Mutating a nanobody against a YbjN domain-containing protein

The starting design is a 113-residue nanobody modelled against the strands and adjoining loops of a YbjN domain-containing protein from Paracoccaceae. It meets this target with all three CDR loops and part of its framework. Every structure and outcome here reflects how a prediction model sees the interface, and none comes from a laboratory measurement.

Target sequence: MPAGHTAAETLDAGDPGVVAAVMQGNGYRAELAYEADGQAYIGSATQGLNFEVDFYFCTGGRDCKLMAFLASFTLDEDVPVAMADTWNQEHIFGRAFLGQEPDRIYIDHVVLTEGGLTRENLAYVLSSWNNVIVEFADAIGYR

Starting design: DVQLVESGGGLVQPGGSLRLSCAASESILTYYASAWYRQGPGEQRELVAVILGSGLIFYADSVKGRFTISRDNAKNMVYLLMSNLRPEDTAVYYCNRGRGTPWGQGTQVTVSS

The predicted pose of the binder on its target:
């Protein structure tokens, strides 16, 4: 590092292995896997709620430019059409959405990884995601 | 089992436009992102555009501002509108409709005078 530089050390958060290691170091299960086309993802859970982290725009399974946290919930009854919009109007972290499945609702969060993240920043992202999906599960009546 | 069929490729002059389509044999869960990849001669397949289940859209830097991905869930279709085409866009284009979905045969796009 050049003399006089005070910037915080950044992680290569475009490397799914680095992200998985940070998740594990913060107490999350982080099961890194690759699809046949080399696309990486991490399977995880918090407080009994499953989620995954998907990586996009990678080169050789690394140097990924973004990652997306994603969770889905299947309810006992059809999801009210306004449920995702109500959540989104009240929250700035975690975007809810519906699909064609009548009893499922989804939430995601996208993080750009180009340029790197500090270890502390990634830890804050993880804790925020944990809080959001727990809060979301309560709001939709899943728990 | 889901099968994908890409169409809409062809020969076009530089600066031209093409619209690719991706049909799937069955409905695909919203959970899965839809994407377009391309593979040039002697190259590895690369992601050029993705639309997440949420509807968020991202592009490779090389195509940003020129390509547009879209999805019609009612028709179970994904599209790629390619504008201002360049010779380096020459490739076989493949769609992907989520993990576990087999690759289709792709559709050839050739940009030359």
């Amino acid at each position: 590092m050049p003399a006089g530089h005070t910037a915080a050390e950044t992680l290569d958060a475009g490397d799914p292995g680095v992200v998985a290691a940070v998740m594990q170091g913060n107490g999350y299960r982080a099961e890194l896997a690759y699809e046949a086309d080399g696309q990486a993802y991490i399977g995880s859970a918090t407080q009994g709620l499953n989620f995954e982290v998907d990586f996009y725009f990678c080169t050789g399974g690394r140097d990924c430019k973004l990652m997306a946290f994603l969770a889905s919930f299947t309810l006992d009854e059809d999801v009210p059409v306004a449920m995702a919009d109500t959540w989104n109007q009240e929250h700035i972290f975690g975007r809810a959405f519906l699909g064609q499945e009548p009893d499922r609702i989804y939430i995601d969060h996208v993080v750009l990884t180009e340029g790197g993240l500090t270890r502390e920043n990634l830890a804050y992202v993880l804790s925020s995601w944990n809080n959001v999906i727990v809060e979301f599960a309560d709001a939709i009546g899943y728990r | 089992d889901v099968q994908l069929v890409e169409s809409g490729g062809g020969l076009v002059q530089p600066g031209g436009s093409l619209r690719l389509s991706c049909a799937a044999s069955e409905s695909i869960l919203t959970y899965y992102a839809s994407a377009w990849y391309r593979q040039g001669p002697g190259e590895q397949r690369e992601l050029v555009a993705v639309i997440l289940g949420s509807g968020l859209i991202f592009y490779a830097d090389s195509v940003k501002g020129r390509f547009t991905i879209s999805r019609d869930n009612a028709k179970n279709m994904v599209y790629l509108l390619m504008s201002n085409l360049r010779p380096e866009d020459t490739a076989v284009y493949y769609c992907n409709r989520g993990r576990g979905t087999p690759w289709g045969q792709g559709t050839q796009v050739t940009v030359s005078s």

Residues are numbered sequentially along each chain, without an antibody numbering scheme. The binder's CDR1 lies by target F97, Y106 and the loop around Q100. CDR2 and the nearby framework cover target Y56 and F57, while CDR3 faces the acidic target residues E35, E52 and D54. Each variant is made from the best design so far and compared with it.

The first variant makes two CDR2 mutations, S54F and F58L. Binder S54 touches target F97 and hydrogen-bonds to D108 and, through its backbone, R95. Binder F58 rests on the hydrophobic target residues F57, L66 and V110. The variant scores far below the starting design. It sits in a different pose, with F54 making no steady contact and L58 lying against target K65 and E114. Losing both a small polar side chain and a well-seated ring probably undermines the original fit.

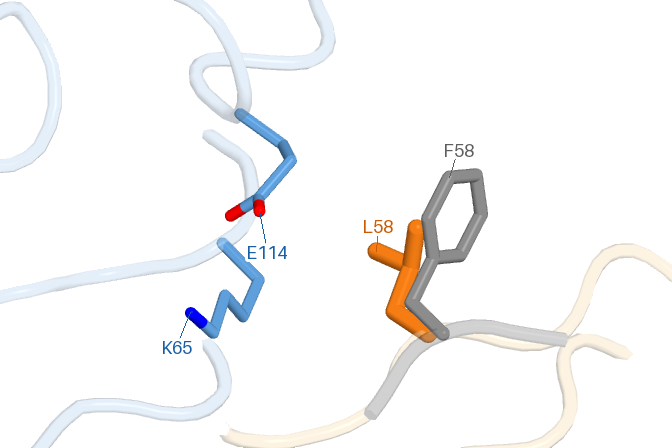
F58L with target K65 and E114; in close-ups, the old side chain is gray, the new one orange and target residues blue. In every panel, a dashed line is a polar contact in that particular model; the text goes by what most predictions agree on, which may be fewer bonds.

Next come V50M in CDR2 and R99M in CDR3. V50 lies against target Y56 and F57, while R99 touches target Y41 and forms salt bridges with E35, E52 and D54. This is a far poorer predicted binder, and the model cannot place it with confidence. Methionine has no charge to offer the acidic cluster, a likely cost, though the longer side chain at position 50 may also interfere.

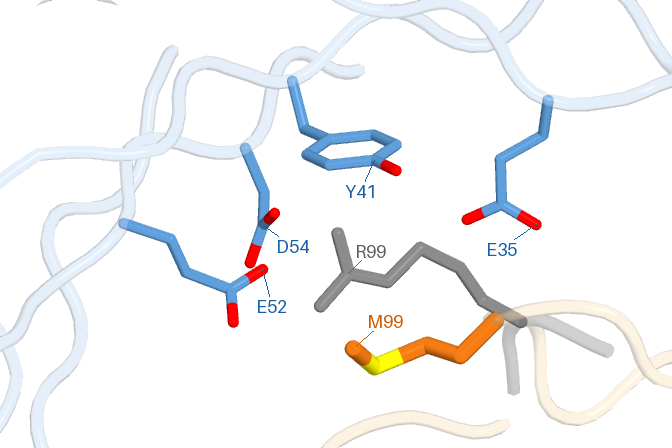
R99M with target E35, Y41, E52 and D54.

Another variant combines V50M with T30S in CDR1 and G53V in CDR2. T30 touches target F97, G99 and Y106 and hydrogen-bonds to E101 and the backbone of Q100; G53 only grazes target F97. The result is expected to be a much weaker binder, and no reliable pose emerges. Added bulk at positions 50 and 53 could crowd the interface, but the mutations cannot be judged separately.

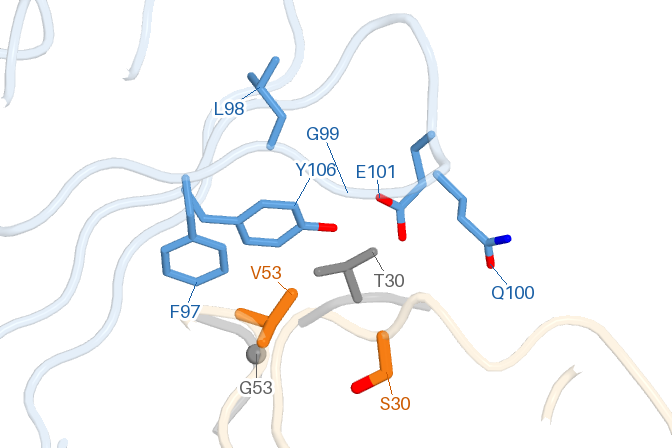
T30S and G53V with target F97 through E101 and Y106.

Y31L in CDR1 is then paired with R99H, which replaces the salt-bridging arginine. Y31 lies against target L70, S72 and Y106, hydrogen-bonding to E52 and, through its backbone, Y106. The pair scores far below the starting design. L31 merely brushes target Y106, while H99 still touches Y41 and forms hydrogen bonds with the acidic cluster. A mostly neutral histidine may be a poor substitute for arginine here, and the lost tyrosine contacts could matter too.

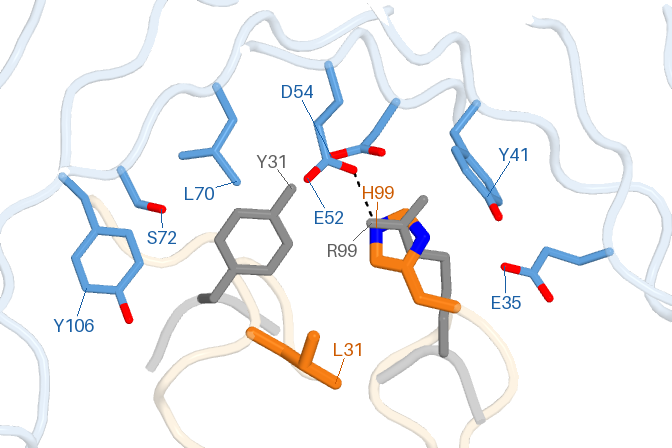
R99H and Y31L with target E35, Y41, E52, D54, L70, S72 and Y106.

The next mutations are L29I in CDR1, where leucine touches target E101, and L52Y in CDR2, where leucine leans on target Y56. Predicted binding is far weaker, and the placement becomes uncertain. Tyrosine may be too large for the space beside Y56, although isoleucine's branching near the backbone could also disturb CDR1.

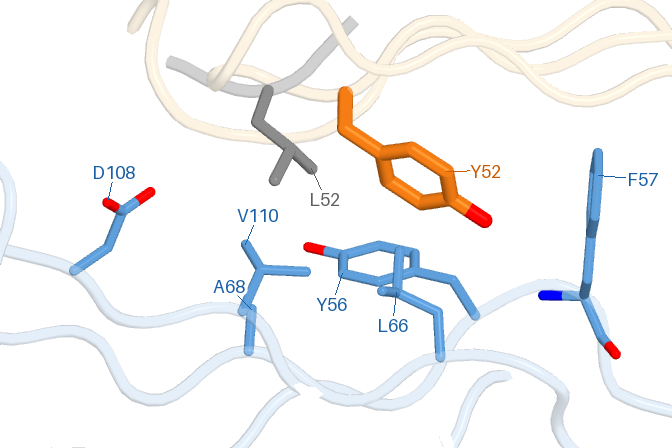
L52Y with target Y56, F57, L66, A68, D108 and V110.

S54T and F58Q change the serine bonded to target R95 and D108 and the ring seated on target F57, L66 and V110. Together they make a much poorer predicted binder, with no dependable pose. A polar glutamine probably suits that hydrophobic patch badly, while the effect of threonine's extra methyl group is unresolved.

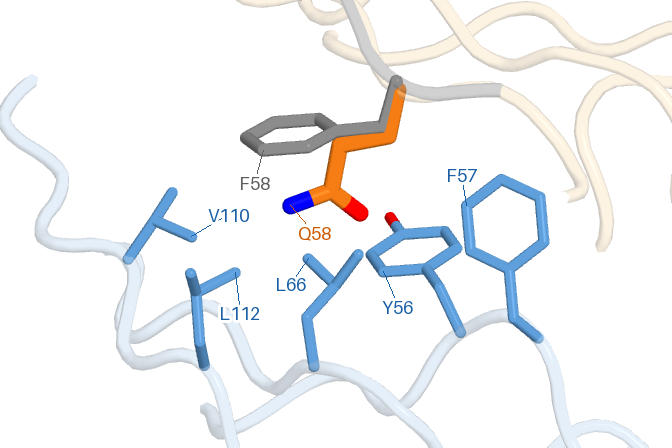
F58Q with target Y56, F57, L66, V110 and L112.

V50F enlarges the valine against target Y56 and F57, and its companion N96E replaces a CDR3 residue that grazes target D37. This variant scores far below the starting design and cannot be positioned reliably. Crowding among the aromatic rings is one plausible cause, and repulsion between the new glutamate and D37 is another.

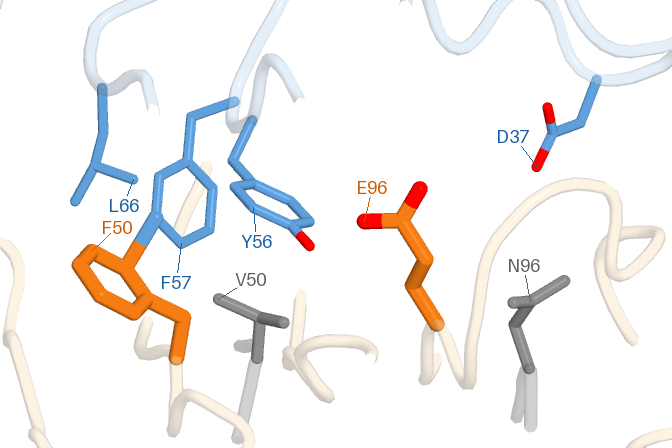
V50F and N96E with target D37, Y56, F57 and L66.

L56A and I57K alter neighbours in CDR2. L56 touches target R95, whereas I57 has no steady partner. The variant scores about level with the starting design, which is kept. Neither new residue holds a contact, and binder T30 and Y31 lose touch with target G99 and L70, respectively. The leucine's contact with R95 appears dispensable.

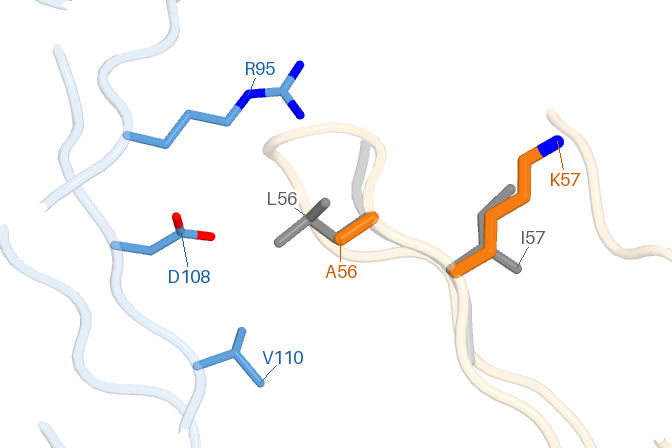
L56A and I57K with target R95, D108 and V110.

The single mutation Y32T replaces a CDR1 tyrosine that makes no steady target contact. The variant is expected to be a weaker binder. T32 finds no partner either, while binder T30 loses target G99 and framework N73 loses its backbone hydrogen bond to target Q100. The tyrosine may help shape this version of CDR1, so that replacing it shifts other residues.

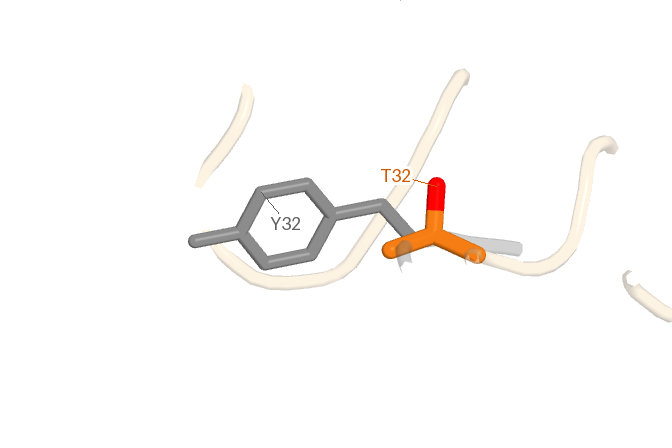
Y32T, with no target residue close enough to be drawn.

T30F replaces the threonine hydrogen-bonded to target Q100 and E101, and Y59S shrinks a CDR2 residue that just reaches target F57. The combination scores below the starting design. F30 only skims Q100, S59 remains at the edge of F57, and binder Y31 loses target L70. The likeliest cost is at position 30, where the ring does little to replace threonine's polar contacts.

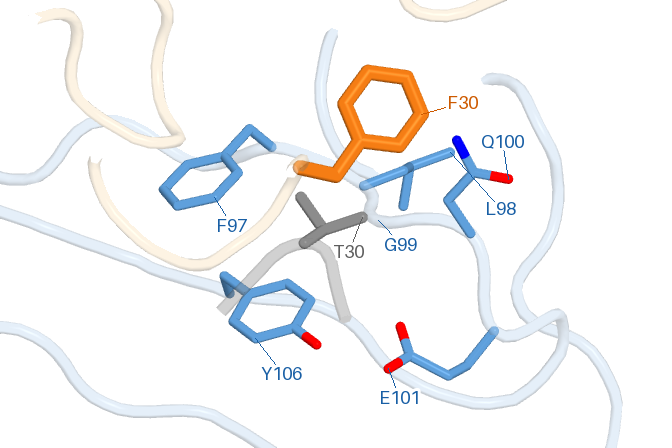
T30F with target F97 through E101 and Y106.

I28L, G53N and F58R arrive together. I28 in CDR1 has no steady contact, G53 brushes target F97, and F58 covers the hydrophobic patch. The outcome is a far poorer predicted binder whose pose is uncertain. Burying arginine's charge against target F57, L66 and V110 would be costly, and position 53 may also need glycine's small size.

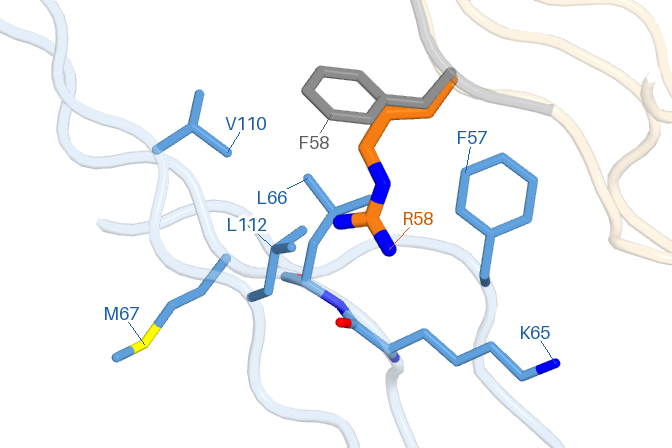
F58R with target F57, K65, L66, M67, V110 and L112.

The following variant carries I28Y, at the same noncontacting position, with F58M on the hydrophobic patch and R99Y at the acidic cluster. It scores far below the starting design, and the model settles on no trustworthy placement. Giving up the ring at 58 and the charge at 99 plausibly loosens separate parts of the interface at once.

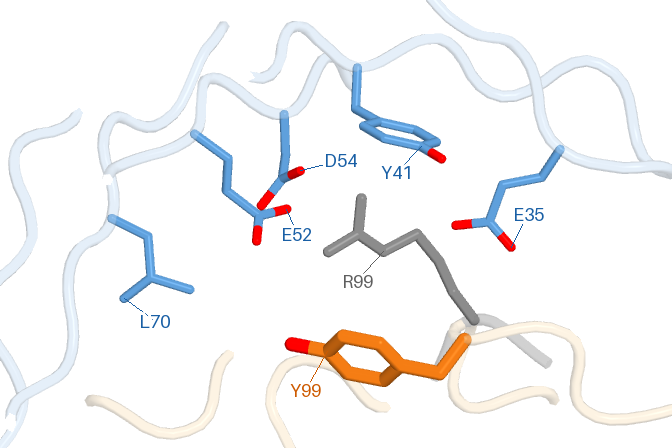
R99Y with target E35, Y41, E52, D54 and L70.

Y31P and Y32T replace both CDR1 tyrosines. Y31 contacts target E52, L70, S72 and Y106, while Y32 has no steady partner. This variant is expected to be a stronger binder and becomes the best design so far, so both mutations carry forward. P31 makes no steady contact, but T32 now rests on target L70 and Y106. Since Y32T alone scores below the start, proline probably reshapes the backbone in a way that brings threonine to the target. A mutation's value can depend on its neighbour.

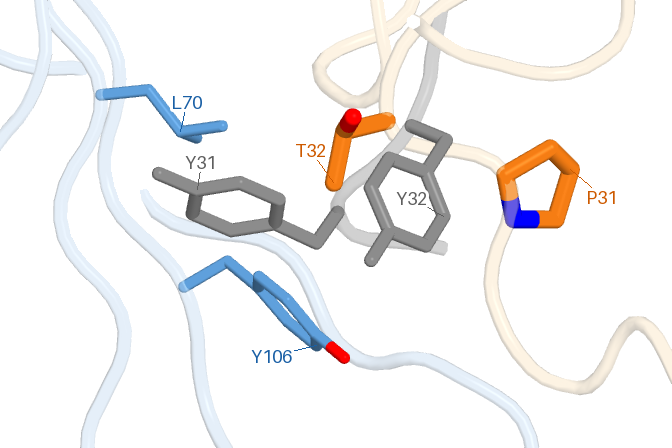
Y31P and Y32T with target L70 and Y106.

On this background come L29K, A33G and T101I. In CDR1, L29 touches target E101 and A33 touches target Y56; binder T101 in CDR3 has no steady contact. The variant scores below the best design so far and is set aside. K29 and I101 find no lasting partner, G33 grazes target F57, and binder T30 loses its contacts with target G99, Q100 and Y106. Lysine forms no salt bridge with E101, and removing the hydrophobic leucine may unsettle CDR1.

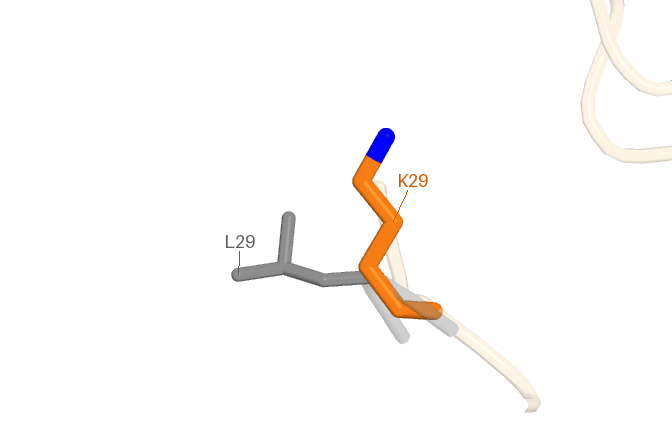
L29K, with no target residue close enough to be drawn.

R99Y is now made alone, replacing the arginine that touches target Y41 and pairs with E35, E52 and D54. A much weaker binder is predicted, with no reliable pose, so arginine stays. Here the loss belongs to a single mutation. The likely reason is that a neutral tyrosine cannot balance the clustered negative charges, which also fits the variants with methionine and histidine at this position.

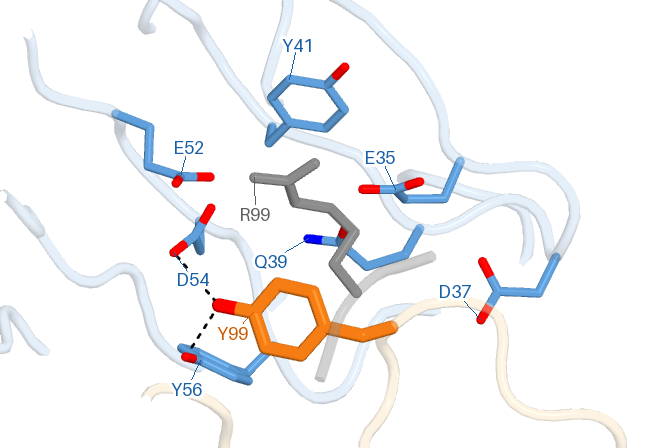
R99Y with target E35, D37, Q39, Y41, E52, D54 and Y56.

L29F, S34D and T101G change the leucine beside target E101 and two binder residues without steady contacts, in CDR1 and CDR3. The variant scores above the best design so far, and all three mutations are kept. F29 lies against target F97, G99, Q100 and Y106, while D34 and G101 make no steady contact. Binder S27 gains a hydrogen bond to target Q100 and P31 settles on target L70 and Y106, as T30 gives up G99, Q100 and Y106. The phenylalanine appears to take over T30's site, where a ring would suit the aromatic surroundings, but the other two mutations may contribute indirectly.

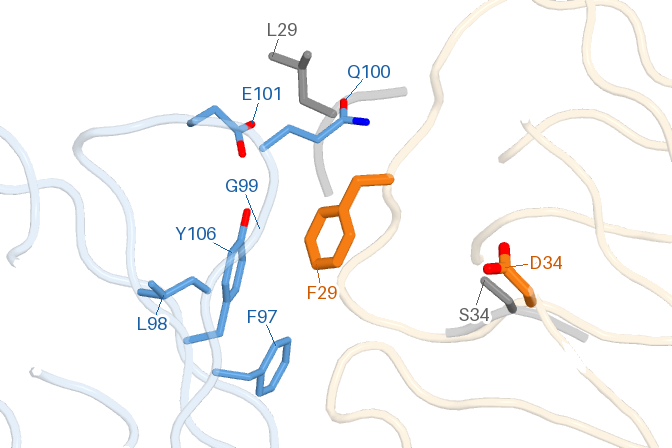
L29F and S34D with target F97 through E101 and Y106.

A33G is then made by itself, removing the methyl group that touches target Y56. The result is a better predicted binder, and the mutation is kept. G33 has no steady contact, but the backbone of binder T32 now hydrogen-bonds to Y56, while binder N96 loses a hydrogen bond to target Q39. Glycine may supply the room or flexibility for the new backbone bond. The earlier setback involving A33G may therefore reflect its companion mutations or the different background.

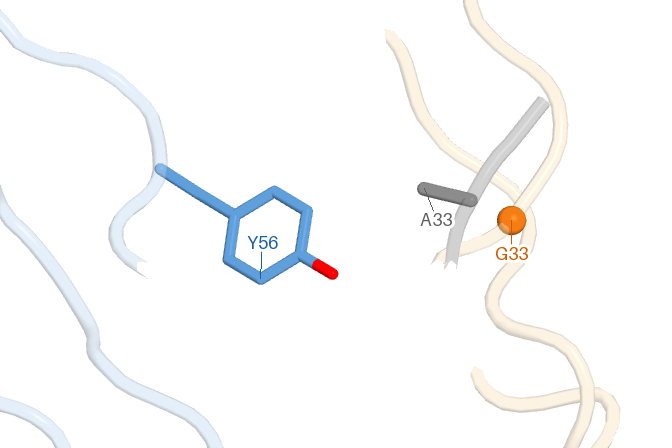
A33G with target Y56.

That variant is the best design overall, carrying L29F, Y31P, Y32T, A33G, S34D and T101G. It is expected to be a far stronger binder than the starting design, and its interface is modelled with confidence.

Final design: DVQLVESGGGLVQPGGSLRLSCAASESIFTPTGDAWYRQGPGEQRELVAVILGSGLIFYADSVKGRFTISRDNAKNMVYLLMSNLRPEDTAVYYCNRGRGGPWGQGTQVTVSS

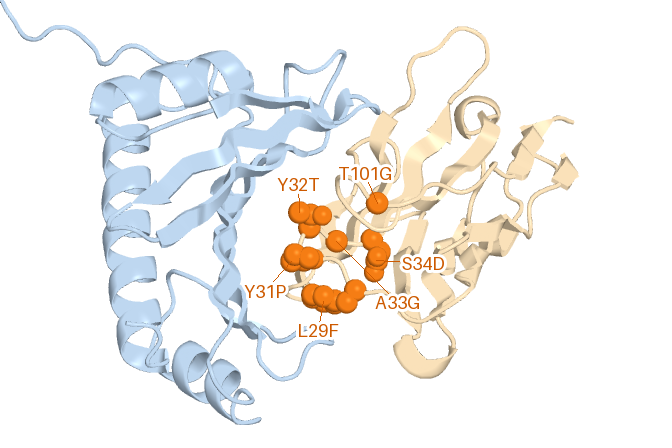
The whole final complex, with the target pale blue, the binder pale orange and side chains that differ from the start as orange spheres.

Against this target, the predictions favor arginine at binder position 99, facing target E35, E52 and D54. They also favor keeping binder F58 on target F57, L66 and V110, the aliphatic binder residues L47, V50 and L52 around target Y56, and a small polar S54 beside target R95 and D108. Support for positions 50, 52, 54 and 58 comes from combined mutations. Binder L47 is never varied, nor are D61, which pairs with target K65, and W103, which meets target D37.

The predicted gains centre on CDR1: an aromatic residue at 29 against target F97 and Y106, proline and threonine together at 31 and 32, and glycine at 33, with the adjacent backbone bonded to target Y56. The predictions argue against neutralizing position 99 and, less directly, against polar or charged residues at 58, added bulk at 50 or 52 through 54, and lysine at 29.